Ranking minibinder mutants against a fructosamine kinase

The target was a fructosamine kinase from Flavobacteriales.

Target sequence: MKSISEIIQYETGNKPQALKRLNGGDINQVYHCITKKNQFVVKVNYSEKYPKIFEKEKKGLELLNKSSFIIPNVFSNGSLKQLDYLILEYINPGKFINWEIFGENLASLHQITSEEFGLDYDNYIGSIEQINSCDKNWFDFYANKRLILLMKLARNKNLLTNKDCNDIEHICNSLKDIIPNSLPSLIHGDLWAGNIISTENGVPVLIDPAVYYGHPEIDWAMLDLFGNFPKISFDTYNEINPLEIGFQNRKDIYQLYPLLVHLVLFGSGYYSAVKRIFKKYS

Starting minibinder: MSKKEQYKQLFEFGKELLVVVKMPPPDKERIQQYMFFQNELHEFNELATDDTEEMRAAREILMEVGREILASGLADEDLRKEIEELLAQ

The two are predicted to dock like this:
């Protein structure tokens, strides 16, 4: 608390008038900070645990800001003593989200393309390093940079059997037969209801990204896995960026990655969901 | 996967989540787990057309998790109603 007040004084030139913890049990400490001039969201973490995590989050927010979404402005990031920090614009959340505008804005985001899948730097999904070394082929990228890496982490923790690993490798070899081609699209990468807020007028705001250039269906599949979205949002998106038919049948292939992430982070409670995907594609 | 195996996986899921939901006030990941619980509850409701020991065990643990989620105050209206329906059975 005192070190956080020093960070805010150093960066903003103003002493905090109020500092309220917004979360508990997270790898980051997140605070709502009020000064006489401005309100901020302040994120802190111990420096050596997640190298450059807030520098990478800043870069991710800057990429998302190329879209039509409202994105919290980054005021600053840095280190003080043994704390890394990120200071963001506070956006007072509204009571509703305009889901039609959300669909339009997500289409705008996915229309930002690159020559290759990935990103020129690695970032994080939760506390797990997300490897983004580039590839022109989505199937090789998704297999090697998403599924196989997480499979190895889960196996090393004895959360998967050898049979399970064989099933994942089989899925990796089948991706080209299941997933339609796409241009490398800028995606949020951690798009679920808890990372969507709104302005007071219902304009959608994205937070906490794990960006890279990937398959646009990744964002829809993640949103489906951990939350709900109104049909109007999906319909509006498809009027602008039509997905190939069959998304509902293949969405679990994309969901395998975040499920493996959750398996590694939170344990065997996610095993049954992962296993159901193996059974479907085996 | 047989119904028996599916009930056992739901039971194991419920046991793990029960430990988590009893911990101190929730963070963002815990809310995400509640949303995933809602999906698993939907799957249980579609699966549970029989009355086996495995079905009853899965139902009991899901009910116990549901009570903890209600007590947390973090369930949205839809999840709350679905849990209340489970508990009323």
């Amino acid at each position: 608390m005192k070190s956080i007040s020093e960070i805010i004084q150093y960066e903003t030139g103003n002493k905090p008038q109020a500092l309220k913890r917004l979360n508990g049990g997270d790898i980051n400490q997140v605070y709502h900070c009020i000064t006489k001039k401005n309100q901020f969201v302040v994120k802190v973490n111990y420096s050596e645990k997640y190298p450059k995590i807030f520098e990478k989050e800043k870069k991710g927010l800057e990429l998302l800001n190329k879209s039509s979404f409202i994105i919290p402005n980054v005021f600053s990031n840095g280190s003080l003593k043994q704390l890394d920090y990120l200071i963001l614009e506070y956006i007072n959340p509204g009571k509703f989200i305009n889901w039609e505008i959300f669909g339009e804005n997500l289409a705008s985001l996915h229309q930002i393309t690159s020559e290759e899948f990935g990103l020129d730097y690695d970032n994080y999904i939760g506390s797990i390093e997300q490897i983004n070394s580039c590839d022109k082929n989505w199937f090789d990228f998704y297999a090697n940079k998403r599924l196989i890496l997480l499979m190895k982490l889960a196996r090393n923790k004895n959360l998967l059997t050898n049979k399970d690993c064989n099933d994942i490798e089989h899925i990796c070899n089948s991706l080209k037969d299941i997933i339609p081609n796409s241009l490398p699209s800028l995606i949020h990468g951690d798009l679920w209801a808890g990372n969507i807020i709104s302005t007071e007028n219902g304009v959608p705001v994205l937070i906490d990204p794990a960006v890279y250039y990937g398959h646009p269906e990744i964002d829809w599949a993640m949103l489906d896995l951990f939350g709900n979205f109104p049909k109007i949002s999906f319909d509006t998106y498809n009027e602008i960026n039509p997905l190939e038919i069959g998304f509902q049948n293949r969405k679990d292939i994309y969901q395998l990655y975040p499920l493996l992430v959750h398996l590694v982070l939170f344990g065997s409670g996610y095993y049954s969901a992962v296993k159901r995907i193996f059974k479907k594609y085996s | 996967m047989s119904k028996k195996e599916q009930y056992k996986q739901l039971f194991e899921f419920g046991k793990e989540l029960l430990v988590v939901v009893k911990m101190p006030p929730p963070d963002k990941e815990r809310i995400q787990q509640y949303m995933f619980f809602q999906n698993e509850l939907h799957e249980f409701n579609e699966l549970a057309t029989d009355d086996t020991e495995e079905m009853r065990a899965a139902r009991e643990i899901l009910m116990e998790v549901g009570r903890e989620i209600l007590a947390s105050g973090l369930a949205d209206e839809d999840l709350r109603k679905e849990i209340e329906e489970l508990l009323a059975q």

All structures and binding effects described here were predicted by computer, not measured in a laboratory.

The first mutant changed P to L at position 25, in a binder loop where the proline had no consistent contact with the target. In the prediction, this mutant looked like a far better binder than the starting design, and it was carried forward. L25 rested against target F266, and binder E16 gained contact with target S272. Leucine probably helped by reaching an aromatic surface that the compact proline had left uncovered.

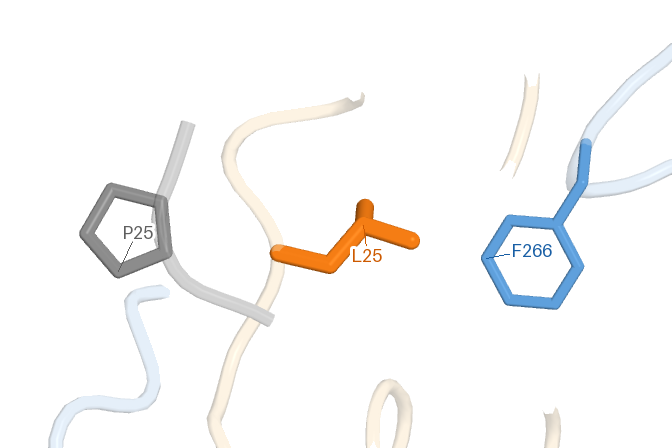
P to L at position 25 beside target F266, with the old binder overlaid on the new pose, the old side chain gray, the new one orange and the target blue. Each close-up shows one of several predicted models, with close polar atoms joined by dashes; the discussion ignores those that don't recur across predictions.

Next came E to R at position 16, in the binder's first helix. The glutamate lay against target G269 and S272, hydrogen bonding to the serine's side chain and backbone. The mutation left the design a much weaker predicted binder than the best design so far, and it was dropped. R16 touched target G269 and Y271 and still bonded to the S272 side chain, but lost the backbone bond. An arginine side chain cannot accept a hydrogen bond from a backbone amide, which may explain the cost.

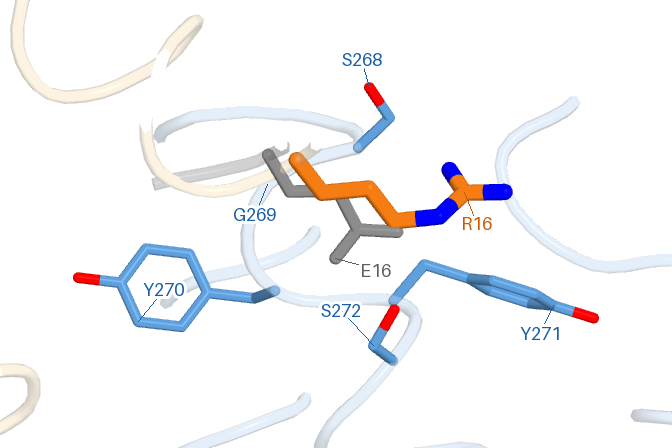
E to R at position 16, with target residues S268 through S272.

In the binder's second helix, Q to H at position 33 replaced a glutamine that only grazed target F266 and Y270. The computed effect on binding was positive, and the mutation was kept alongside L25. H33 settled against both aromatic residues and hydrogen bonded to Y270. Histidine likely suited this spot because it combines a flat ring with polar nitrogens.

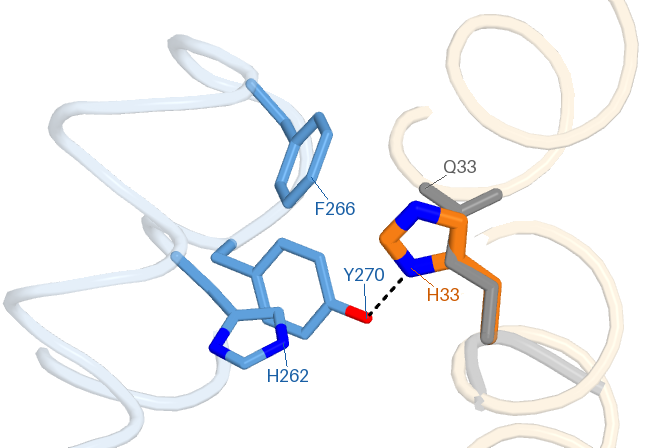
Q to H at position 33, with target H262, F266 and Y270.

One turn along came F to I at position 36, where the phenylalanine sat among target L225, F226, L259, Y270 and A273. As modelled, this mutant looked like a far worse binder than the best design so far, so F36 stayed. Isoleucine retained target L225, F226 and Y270 but no longer reached L259 or A273. This hydrophobic patch seemed to need the ring's size and shape, which a shorter, branched side chain could not supply.

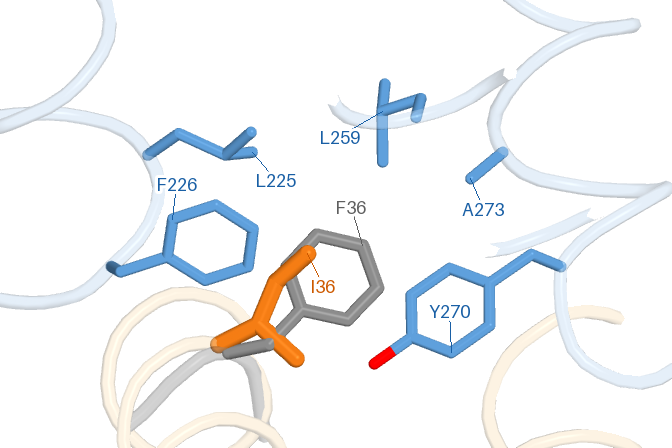
F to I at position 36, with target L225, F226, L259, Y270 and A273.

Back in the first helix, V to H at position 20 replaced a valine lying against target G269. This left the design a far weaker binder in the prediction, and it was discarded. H20 touched target F266 and G269 and hydrogen bonded to their backbones, but binder M23 and L25 both lost contact with F266. The larger residue probably made its new bonds at the expense of more valuable hydrophobic packing by the loop.

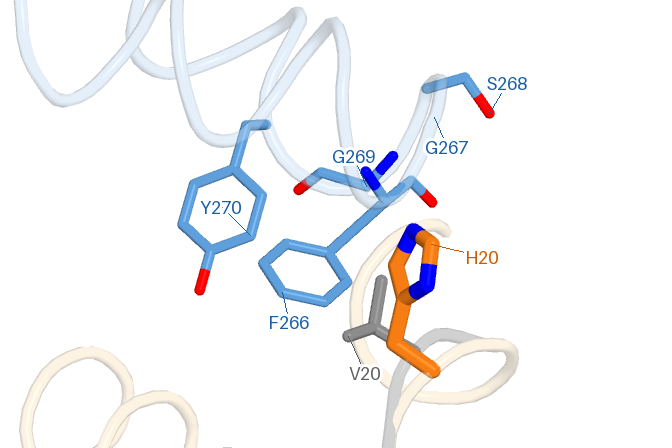
V to H at position 20, with target residues F266 through Y270.

In the same helix, F to I at position 13 replaced a phenylalanine that just brushed target S272. The predicted effect on binding was positive, and I13 joined L25 and H33 in the best design so far. The isoleucine met target S272, A273 and R276. Elsewhere, binder E16 gained contact and a backbone hydrogen bond with target Y271, and binder K28 reached target G24, although binder F36 lost target L259. The smaller side chain may have let this helix sit more snugly against the target's helix.

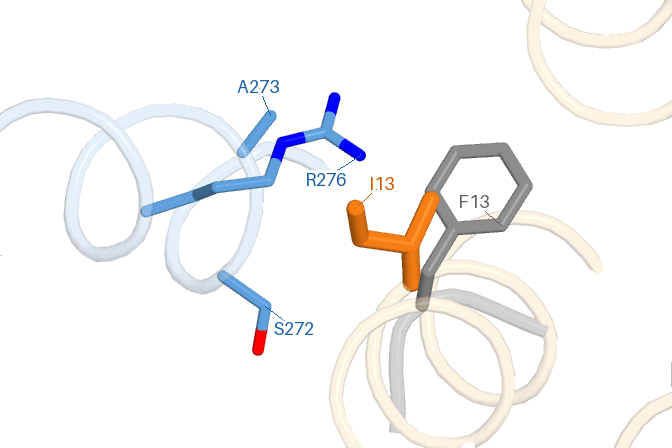
F to I at position 13, with target S272, A273 and R276.

A turn earlier, Q to W at position 9 changed a glutamine that leaned on target R276. The mutant was predicted to bind neither better nor worse than the best design so far and was not kept. Tryptophan spread across target S272, K275, R276 and K279. Covering these polar, mostly flexible side chains apparently offered little net benefit.

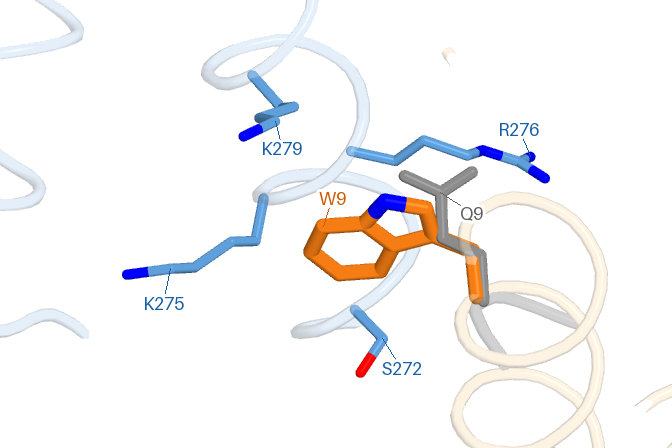
Q to W at position 9, with target S272, K275, R276 and K279.

E to R at position 16 was then tried on the updated design. Here the glutamate touched target G269, Y271 and S272, bonding to the backbone of Y271 and S272 and to the serine's side chain. The mutation again left a much weaker predicted binder, and E16 stayed. Arginine kept only the G269 contact and the bond to the S272 side chain. Losing backbone bonds in both settings suggested that they were the glutamate's key contribution.

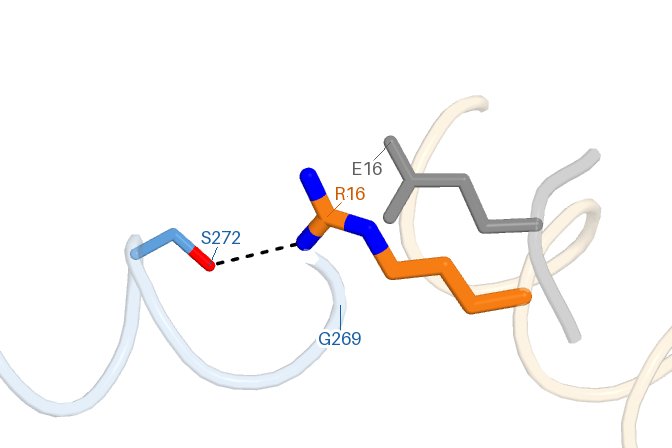
E to R at position 16, with target G269 and S272 and the old binder overlaid on the new pose.

In the second helix, Q to M at position 32 replaced a glutamine that touched target W192 and F226 and hydrogen bonded to H262. The modelled effect on binding was neutral, so Q32 remained. Methionine gave up the bond but nestled against the same residues. A flexible side chain of similar size could plausibly make up the difference through packing.

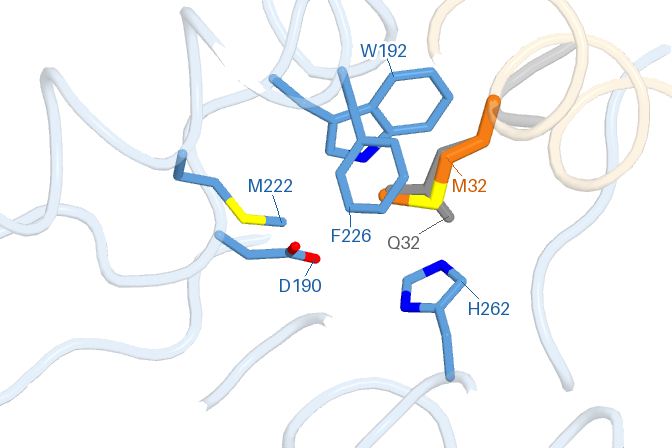
Q to M at position 32, with target residues including W192, F226 and H262.

The next mutant carried K to L at position 28, near the start of that helix. The lysine touched target G24, W192 and G194, hydrogen bonded to N195 and the G194 backbone, and formed a salt bridge with D208. In the model, it looked like neither a better nor a worse binder than the best design so far, and K28 stayed. Leucine touched target G24, G25 and W192 without any polar bonds, and binder E29 lost target F266. Perhaps the lysine's bonds only just repaid the cost of taking its charge out of water.

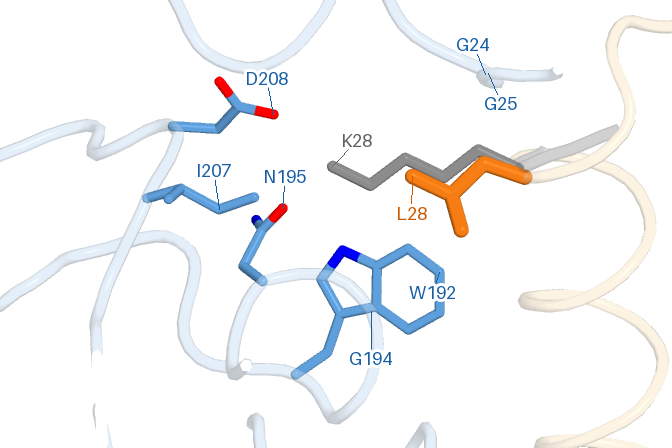
K to L at position 28, with target residues including G24, W192, N195 and D208.

Farther along, M to Q at position 35 replaced a methionine lying across target W192, A193, F226 and G227. This left an equally good predicted binder and was not carried forward. Glutamine held all those contacts except A193, suggesting that length and flexibility mattered more here than strict hydrophobicity.

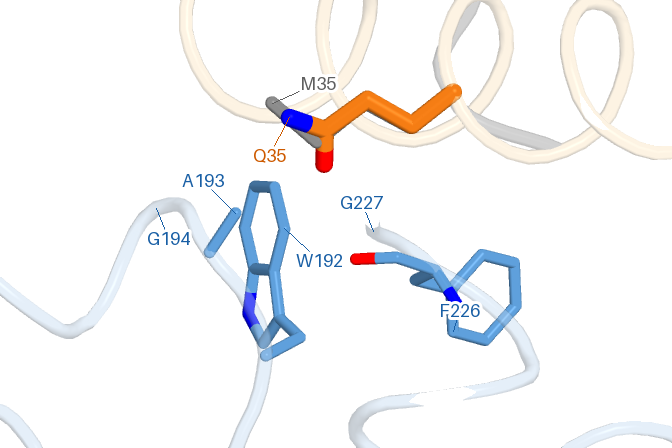
M to Q at position 35, with target residues including W192, A193, F226 and G227.

At the start of the second helix, D to T at position 27 changed an aspartate that touched and hydrogen bonded to target N23. The computed effect on binding was strongly negative, so D27 was retained. Threonine made no lasting target contact. Farther away, binder I13 lost target A273 and R276, and binder E16 lost its packing against target Y271. The aspartate may have helped position the whole binder, through its bond or by stabilizing the beginning of its helix.

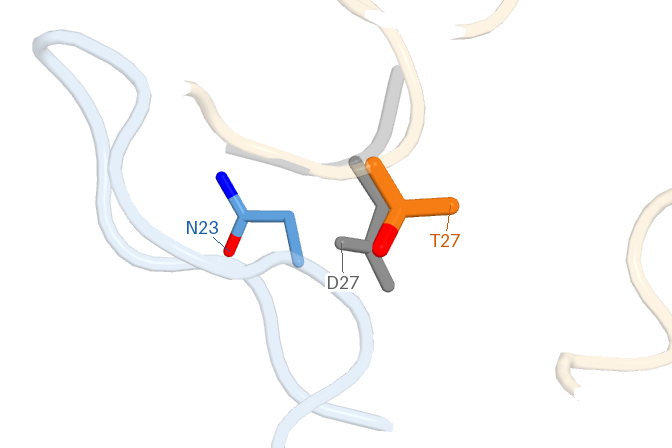
D to T at position 27, with target N23.

Q to W at position 32 revisited the glutamine that touched target W192 and F226 and bonded to H262. This mutant looked like a worse predicted binder than the best design so far and was set aside. Tryptophan kept those partners, added target M222 and L225, and hydrogen bonded to Y270, while binder N39 gained target F226. However, binder I13, M35 and F36 lost target R276, G227 and L225, respectively. Since methionine had been tolerated, the likely problem was bulk that disturbed the surrounding fit.

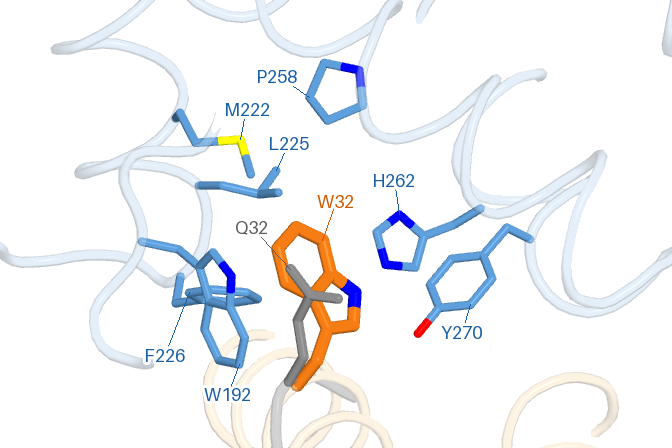
Q to W at position 32, with target residues including W192, M222, L225, F226, H262 and Y270.

Later in the second helix, E to Y at position 40 replaced a glutamate that formed a salt bridge with target R276. The predicted effect on binding was neutral, and E40 stayed. Tyrosine only skimmed target A273 and R276. Binder Q9 gained a hydrogen bond to R276 and binder F36 regained target L259, while binder I13 lost R276 and binder N39 lost its bond to the target G227 backbone. These shifts may have cancelled out.

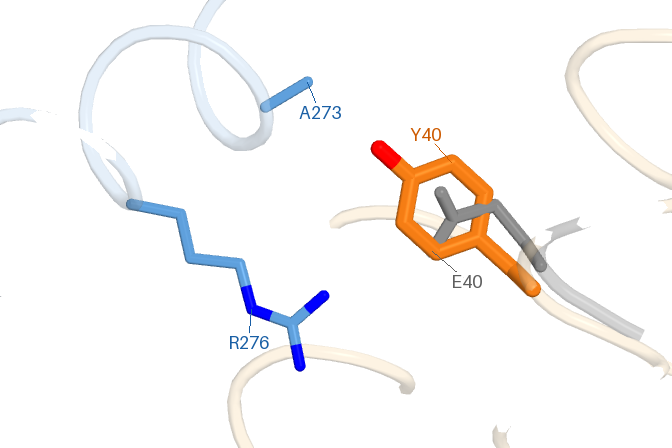
E to Y at position 40, with target A273 and R276.

In the binder loop, M to I at position 23 changed a methionine resting on target F266. The mutation left the design an equally good binder in the model and was not adopted. Isoleucine had no persistent target contact, and binder K28 and E29 lost target G24 and F266, respectively. The contacts did not explain why these losses were tolerated.

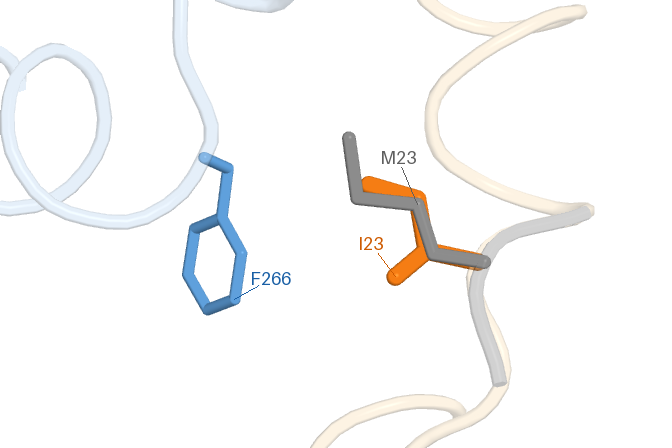
M to I at position 23, with target F266.

H to N at position 42 replaced a histidine in the second helix that scarcely reached target N228. The computed effect on binding was neutral, and H42 remained. Asparagine made no regular contact with the target, so this position was probably too peripheral for the swap to matter.

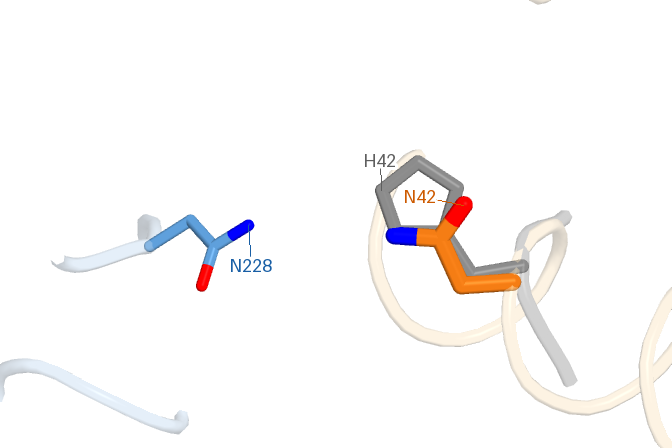
H to N at position 42, with target N228.

The best design overall combined F to I at position 13, P to L at position 25 and Q to H at position 33. It was predicted to bind far better than the starting design, and its interface was modelled with confidence.

Final sequence: MSKKEQYKQLFEIGKELLVVVKMPLPDKERIQHYMFFQNELHEFNELATDDTEEMRAAREILMEVGREILASGLADEDLRKEIEELLAQ

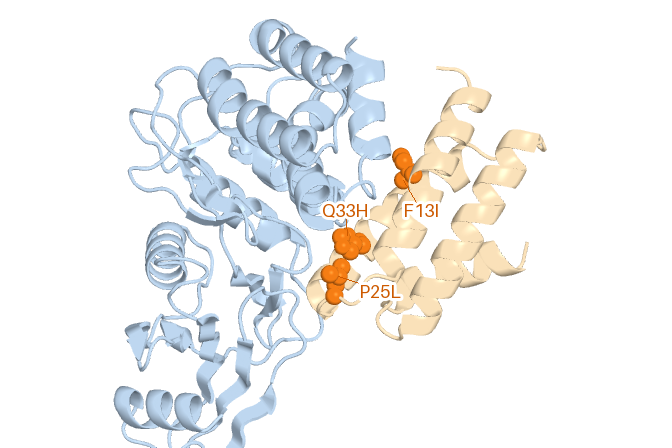
The final complex, with the target pale blue, the binder pale orange and side chains that differ from the start as orange spheres.

The predictions favored a binder that covered target F266 and Y270 with a leucine at position 25 and a hydrogen-bonding ring at 33. They also favored an aromatic residue at 36 against target L225 and F226, and compact hydrophobic side chains at 13 and 20. The polar residues that seemed to matter most were binder E16, bonding to the target backbone at Y271 and S272, and binder D27, beside target N23.

Binder positions 9, 23, 28, 35, 40 and 42 each tolerated the one substitution tried, and 32 accepted a slim methionine. The choices to avoid, by these predictions, were arginine at 16, histidine at 20, threonine at 27, tryptophan at 32 and isoleucine at 36. At positions 20 and 32, preserving the surrounding packing appeared to be worth more than the extra contacts of a bulkier side chain.